# Designing a minibinder for an Actinomycetes VOC domain-containing protein

The target is a VOC domain-containing protein from Actinomycetes: MCEEPRVDLELDGLEVHFDHTAVAAPRIADLLPLYRDLLGGRHLGGGGDNRAAGYRTLQLTYANGNKVELMEPLAGSTFFDSFFELTRGRGGVHHLNFHVNDLDAAVARLTARGYRLHGLNRSDVRWQEVFLHPKEAHGVLIQLAQPGPRDPAEPRPSLEEVLAGRGRNGNGIPSP

The starting binder, our first template, is: MSKEERIEELKEKAKEKMKEMREKFRKKKENGDATDDDELDFAYYEPEFYFELQDKINEVEKEN

Predicted structure:
Amino acid sequence: MCEEPRVDLELDGLEVHFDHTAVAAPRIADLLPLYRDLLGGRHLGGGGDNRAAGYRTLQLTYANGNKVELMEPLAGSTFFDSFFELTRGRGGVHHLNFHVNDLDAAVARLTARGYRLHGLNRSDVRWQEVFLHPKEAHGVLIQLAQPGPRDPAEPRPSLEEVLAGRGRNGNGIPSP
Amino acid sequence: MSKEERIEELKEKAKEKMKEMREKFRKKKENGDATDDDELDFAYYEPEFYFELQDKINEVEKEN
């Protein structure tokens, strides 16, 4: 736990916090012996398929509250083909996710500083997002997201349901 | 041209750009000319083109 007080960057109340690391591999099931069974990640209902982009996710939460998102391509997807070619089929850390309290303000500040942003999507108020290309971020794909309110009555799929493609449908719908 | 037809045209252009990007990288790699930036472009071009396509589709759907 960090004991140092947070110093907000006072560009008018914009808050940013790290939420998760994403790891991509050919199959999520191959990651579970390490990330769940040995390292203690717990599935608390996060994950599902993004059929438009062609990937599946499963989120694991660790005891300190940190999260790892495990990702795999859907059948026929090319979403990770070049990433897997570069990592010689092993996969690896794919992106970092930060939550922001105001995505428009974050976009404005980054673009004012010369950063290029891609994939801005505000169509789902539960998860608005934009990306920094790795060339802008020292080799790391960065996802900035503004999560919205969650329906506490929404069913949470089991790990087995997520792996079978029966998790939540949507464009990378965030873990509860 | 209808919005649906314009969106399909954008999707086809994105597919063509993906093929061109892969071929350009293969040639650079075979010739020993690939830079670190070329590697990053190659590693993430599918997500990038998907994101760019989404931006363009959003703009078409906003038009009256």

All structures and effects on binding described here are computed predictions, not laboratory measurements.

## The rim of the interface

Binder Asp37, in helix 2, rests against target Lys135. What happens when the substitution D37E lengthens it while keeping its charge?

Result: The candidate comes out behind in the prediction, with no reliable placement on the target. Charge alone may not be enough here, though there are no contacts to confirm this.

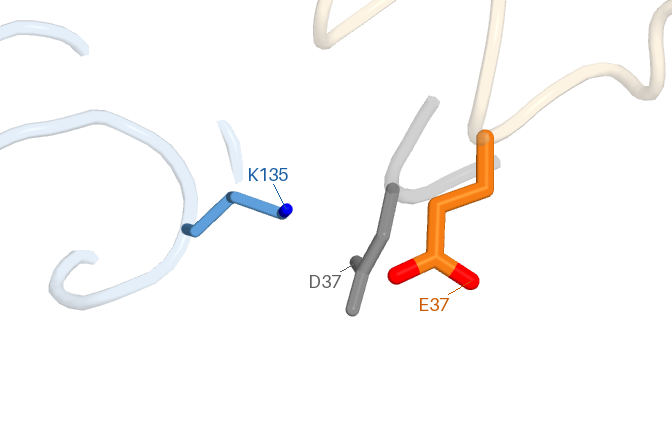
Close-up of D37E by target Lys135, with the old side chain gray, the new one orange and the target blue. Only one of the repeated predictions is pictured each time, with dashes for its possible hydrogen bonds; a bond that most other predictions lack is treated as absent in the text.

Binder Phe42 lies against target Ser82 and Glu85, and its backbone hydrogen-bonds to Ser82. Further along helix 2, binder Gln54 only grazes target Asn121. How does F42A/Q54F fare?

Result: In the prediction it falls behind, and its position is uncertain. Removing a well-packed ring could be costly, but the two substitutions cannot be judged separately.

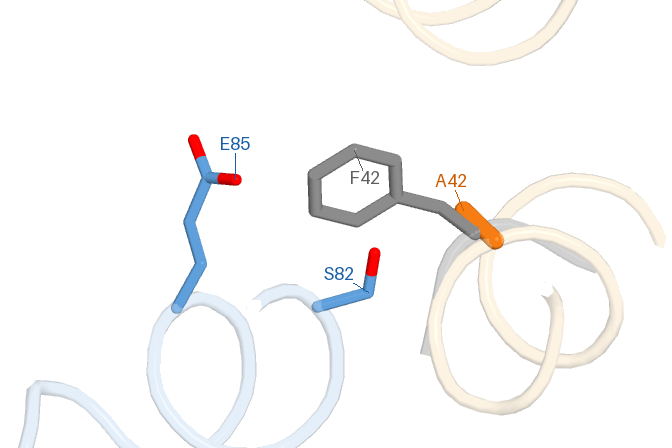
F42A beside target Ser82 and Glu85.

From helix 1, binder Arg22 hydrogen-bonds to target Ser82 and forms a salt bridge with target Glu85. What does R22L do?

Result: The prediction puts it behind the template and finds no dependable binding arrangement. Leucine can make neither interaction, which probably explains the loss.

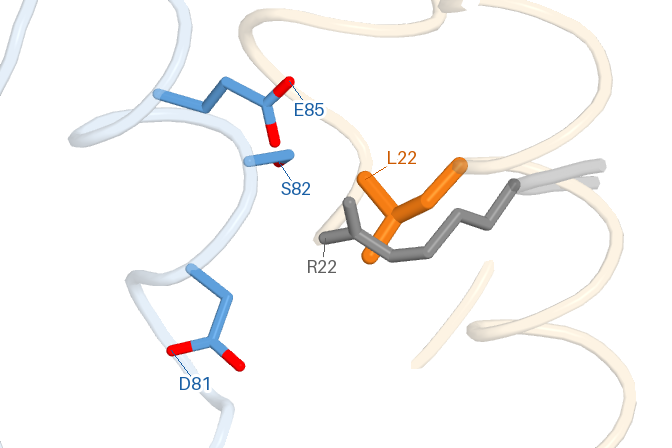
R22L with target Asp81, Ser82 and Glu85.

## The middle of helix 2 and its surroundings

Binder Glu48 makes only glancing contact with target His118 and His133. How does an uncharged side chain compare in E48M?

Result: This candidate comes out far ahead in the prediction and becomes the template. Met48 settles against both histidines, and its flexible, nonpolar chain probably covers their rings without the cost of pulling a charge out of water. Elsewhere, binder Arg26 gains a salt bridge with target Glu85, while binder Glu46 and Tyr50 reach target Asp81 and Phe79, respectively.

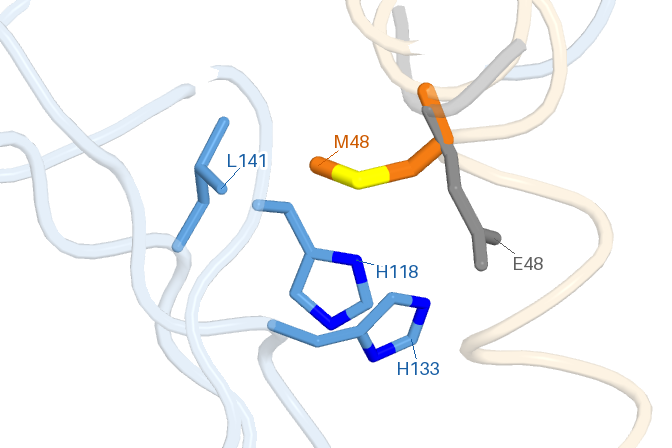
E48M with target His118, His133 and Leu141.

Binder Asp41 hydrogen-bonds to target His133 and pairs with the charge of target Lys135. Binder Tyr44 nestles among target Phe83, His94, Pro134 and Leu141, hydrogen-bonding to the His94 backbone. What follows from D41T/Y44H?

Result: The pair lands behind in the prediction. Thr41 hardly reaches its neighbours, and His44 keeps the packing but loses the hydrogen bond. Shorter side chains at either position could be responsible.

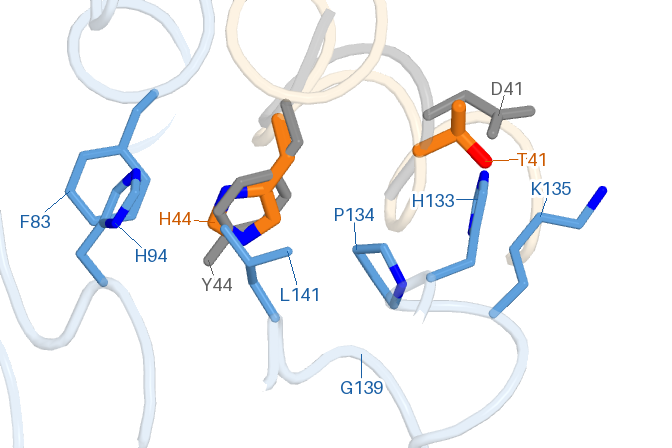
Y44H and D41T among target Phe83, His94, His133, Pro134, Lys135 and Leu141.

Binder Arg26, in helix 1, forms its salt bridge with target Glu85, while binder Phe51 leans on target Gly119 and Phe131. Where does R26S/F51Q stand?

Result: It comes out far behind in the prediction, without a convincing fit to the target. A charge pair and an aromatic contact are removed together, so either or both may matter.

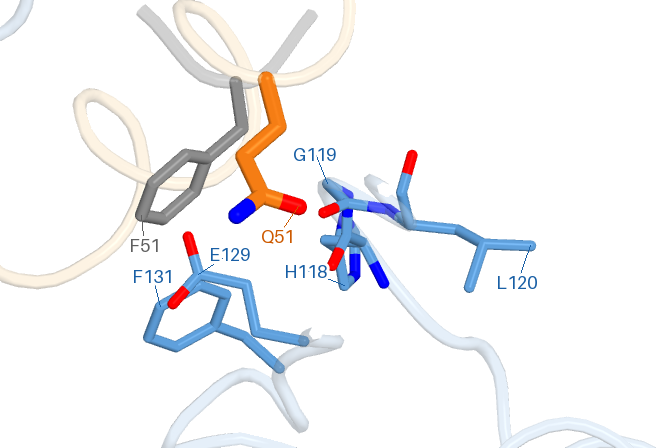
F51Q, laid onto the earlier design's pose, near target His118, Gly119 and Phe131.

R26L/Y44S changes the same binder arginine that pairs with target Glu85, along with the tyrosine lodged by target Phe83, His94, Pro134 and Leu141. What is the effect?

Result: The predicted drop is large, leaving this candidate well behind and unreliably placed. Serine is presumably too small to fill the tyrosine's pocket, although the missing Arg26 charge may also contribute.

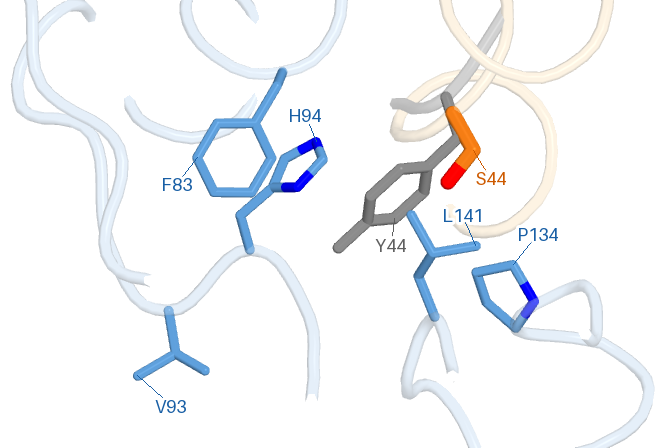
Y44S with target Phe83, Val93, His94, Pro134 and Leu141.

## The outskirts of both helices

Binder Lys15, in helix 1, has no consistent contact with the target. Does K15R make a difference?

Result: It comes out level in the prediction and is not kept. Arg15 also has no lasting partner, as might be expected when one positive residue replaces another outside the interface.

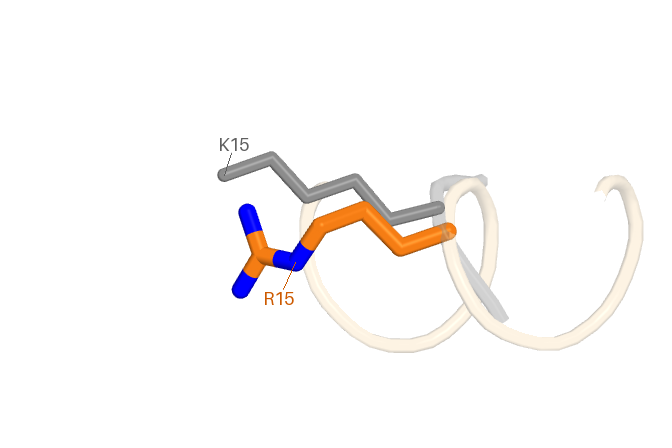
K15R, with no target residue close enough to be drawn.

Binder Leu40 sits against target Pro134, Lys135 and Gly139. What happens when L40Q makes it polar?

Result: The prediction has the two designs about even, so Leu40 stays. Gln40 retains Pro134 and Gly139 but lets go of Lys135, while binder Asp55 gains a hydrogen bond to the backbone of target Gly119. The position seems to tolerate a polar residue of similar size.

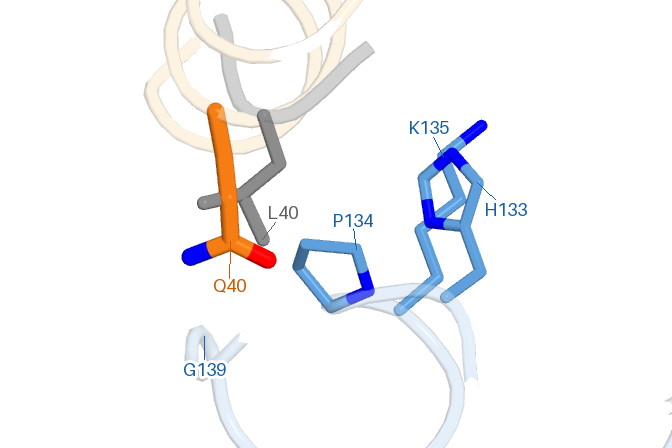
L40Q with target His133, Pro134, Lys135 and Gly139.

Binder Gln54 still just brushes target Asn121. How does the longer, positively charged side chain of Q54R perform?

Result: The candidate moves ahead in the prediction and becomes the template. Arg54 lies against Asn121, hydrogen-bonds to the backbone of target Gly119 and forms a salt bridge with target Glu129. Its reach and hydrogen-bond donors appear to suit polar groups that glutamine left unused.

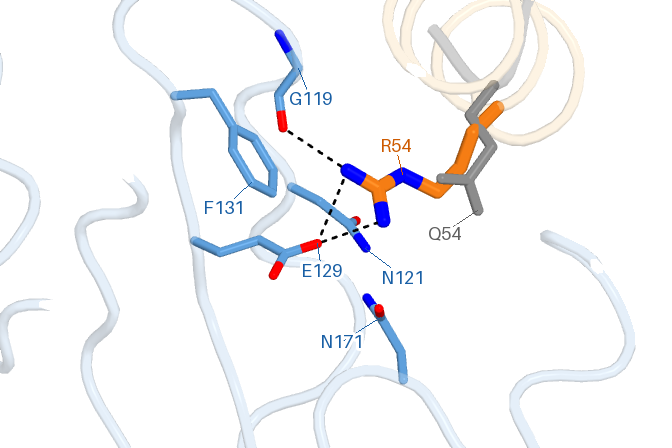
Q54R with target Gly119, Asn121, Glu129 and Phe131.

## The aromatic side chains

Binder Tyr44 occupies its pocket and bonds to the backbone of target His94, while binder Tyr50 covers target Ala52, Ala53 and Phe79. What does Y44F/Y50N bring?

Result: It comes out behind in the prediction. Phe44 touches the same pocket residues but has no hydroxyl for the hydrogen bond, and Asn50 retains only Ala53. Both changes are plausible causes.

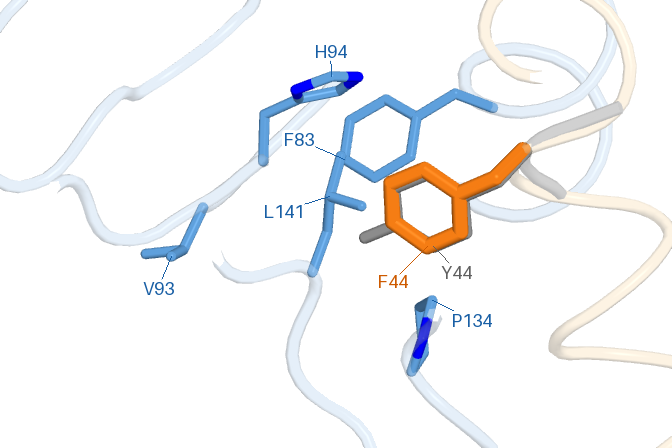
Y44F with target Phe83, Val93, His94, Pro134 and Leu141.

What about Y50N alone, replacing only the ring that covers target Ala52, Ala53 and Phe79?

Result: This too trails the template in the prediction. Asn50 scarcely meets Ala53 and Phe79, suggesting that this nonpolar patch prefers a broad side chain. Y50N could therefore account for the previous candidate's loss by itself.

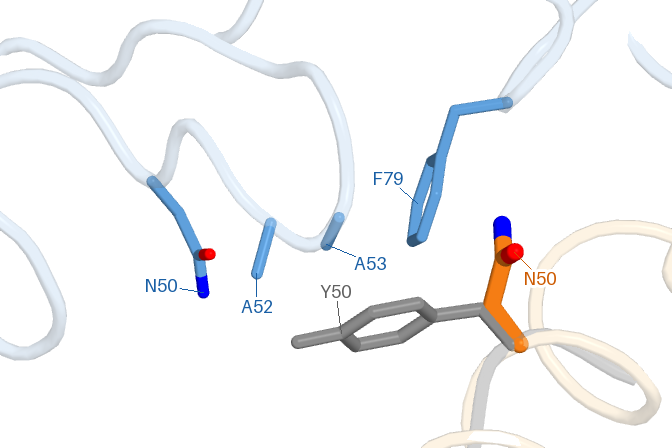
Y50N with target Asn50, Ala52, Ala53 and Phe79.

Binder Phe42 now rests on target Ser82, Glu85 and Leu86, with its backbone bonded to Ser82. How is the larger ring of F42W received?

Result: The prediction places it far behind. Trp42 adds hydrogen bonds to Ser82 and Glu85 but stops packing against Glu85 and Leu86, and binder Arg22 loses its bonds to Ser82 and Glu85. The bulkier ring may displace the arginine, so its new bonds come at a neighbour's expense.

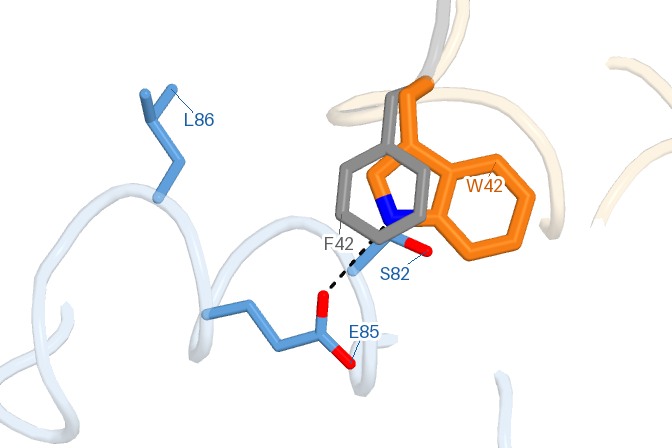
F42W with target Ser82, Glu85 and Leu86.

## Around target Phe79, Ser82 and Phe83

Binder Ala43 shares a backbone-to-backbone hydrogen bond with target Phe83. What changes when A43G removes its methyl group?

Result: The candidate is neither ahead nor behind in the prediction, and Ala43 is retained. Gly43 keeps the bond, which needs no side chain, and adds a backbone bond to target Ser82. That may offset the hydrogen bonds lost between binder Arg22 and target Ser82, and between binder Tyr44 and target His94.

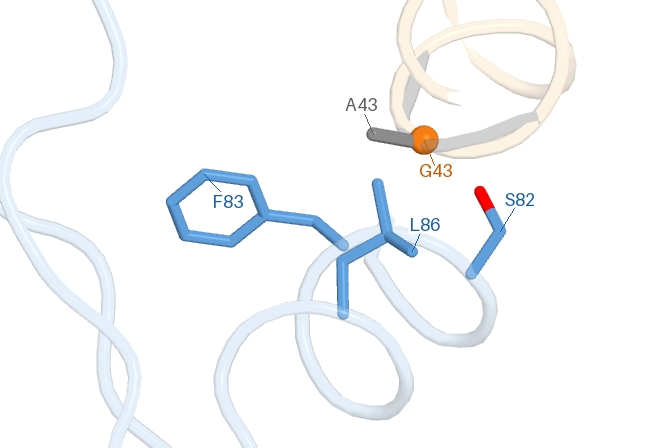
A43G with target Ser82, Phe83 and Leu86.

Binder Glu46 touches target Thr78 and Phe79 and hydrogen-bonds to both the side chain and backbone of target Ser82. It also sits near the like charge of target Asp81. How does E46F compare?

Result: It falls far behind in the prediction. Phe46 keeps the packing on Thr78 and Phe79, but its bonds to Ser82 are gone, as is the one from binder Arg22. Those polar links apparently outweigh any relief from charge repulsion.

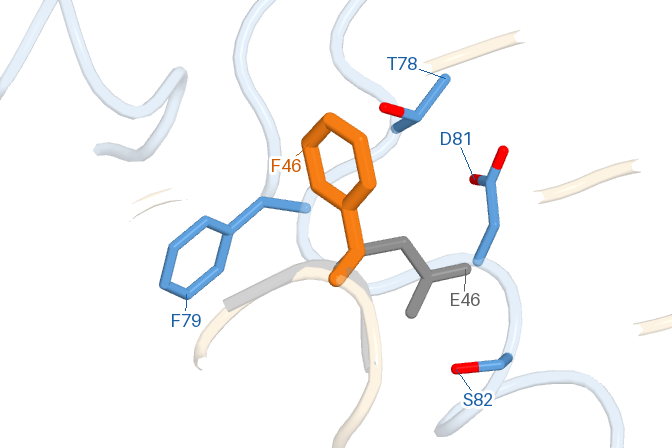
E46F with target Thr78, Phe79, Asp81 and Ser82.

Binder Pro47, within helix 2, contacts target Phe79, while binder Lys15 remains without a steady partner. What comes of K15R/P47L?

Result: The pair comes out ahead in the prediction, and both substitutions enter the template. Leu47 spans target Phe79 and Leu141, while Arg15 still makes no stable contact. Because K15R alone was neutral earlier, P47L is the likely source: leucine offers more nonpolar surface and generally suits a helix better than proline. Binder Phe25 and Phe51 also reach target Leu86 and His118, respectively, although binder Arg54 loses its salt bridge with target Glu129.

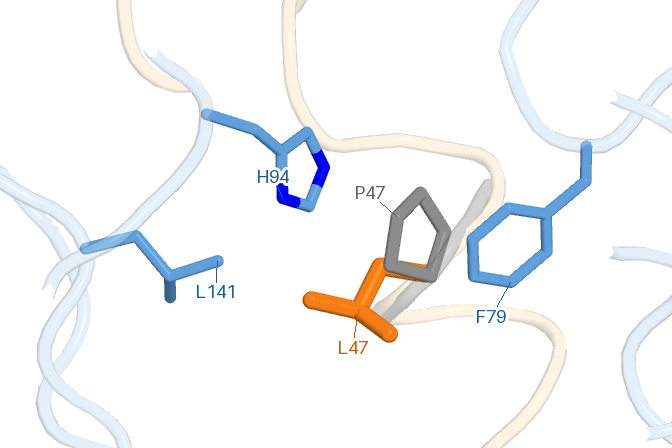
P47L with target Phe79, His94 and Leu141.

## The polar groups across the interface

In this template, binder Tyr44 still sits among target Phe83, His94, Pro134 and Leu141, bonded to the His94 backbone. What does Y44F do on its own?

Result: The prediction leaves it far behind, with the binder shifted on the target. Phe44 moves away from Phe83 and His94 toward target His118, Phe131, Leu132 and His133, and binder Arg22 trades target Ser82 and Glu85 for Thr78. The hydroxyl probably helps hold the ring in place. Its role seems to depend on context, since Phe44 stayed in the pocket in Y44F/Y50N and A43G lost the same bond without a clear cost.

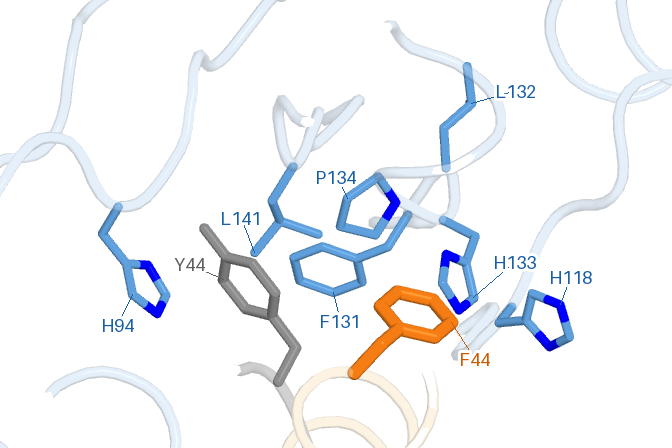
Y44F with target His94, His118, Phe131, Leu132, His133, Pro134 and Leu141.

Binder Glu46 now lies against target Phe79 and Ser82, still hydrogen-bonded to the serine. What is the outcome of E46S, which is short but polar?

Result: It comes out behind in the prediction. Ser46 bonds to Ser82 and the backbone of target Thr78, but no longer packs against Phe79. Binder Arg22 loses its bond to Ser82, and binder Arg26 its salt bridge with target Glu85. Together with E46F, this suggests that the position needs both length and a polar tip.

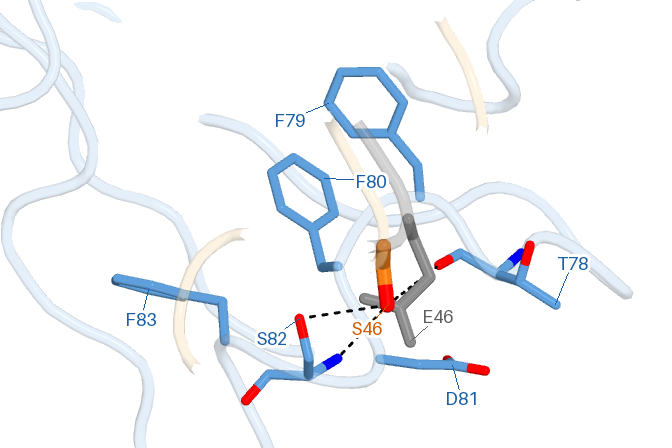
E46S with target Thr78, Phe79, Asp81, Ser82 and Phe83.

Binder Arg22 engages target Ser82 and Glu85, while binder Asp41 forms a salt bridge with target Lys135. How does R22H/D41Q fare?

Result: This candidate ends up far behind in the prediction. His22 still bonds to Ser82 and Gln41 still touches Lys135, but both salt bridges disappear. Complementary charge seems important, though the loss cannot be divided between the two positions.

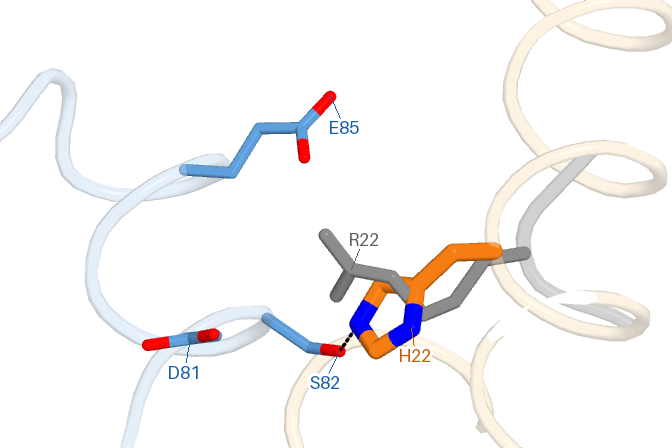
R22H with target Asp81, Ser82 and Glu85.

## What this target wants from a binder

The best design carries K15R/P47L/E48M/Q54R. It comes out far ahead of the starting binder in the prediction, with a confidently modelled interface.

Its sequence is: MSKEERIEELKEKAREKMKEMREKFRKKKENGDATDDDELDFAYYELMFYFELRDKINEVEKEN

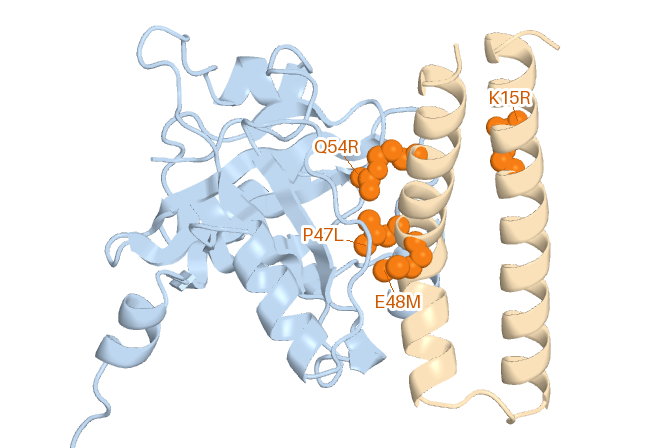
The final complex, with the target pale blue, the binder pale orange and side chains that differ from the start shown as orange spheres.

The predictions favor a helix 2 that presents large nonpolar side chains. Binder Tyr44 fills the pocket of target Phe83, His94, Pro134 and Leu141, with its hydroxyl on the His94 backbone. Binder Met48, the largest gain, covers target His118 and His133, and binder Leu47 spans target Phe79 and Leu141. Binder Tyr50 suits target Ala52 and Ala53. Binder Phe42 and Phe51 also pack against the target, though Phe51 was never changed alone.

Around that core, the predictions favor well-matched polar groups: binder Arg22 and Glu46 at target Ser82, binder Arg22 and Arg26 at target Glu85, binder Asp37 and Asp41 by target Lys135, and binder Arg54 reaching target Gly119 and Asn121. The evidence for Arg26 and Asp41 comes only from paired substitutions.

Binder positions 15, 40 and 43 tolerate the changes tried. Elsewhere, the predictions argue against removing salt bridges, shrinking the aromatic residues, enlarging Phe42 to tryptophan, or making Glu46 short or nonpolar. Even conservative substitutions such as D37E and Y44F can cost predicted binding.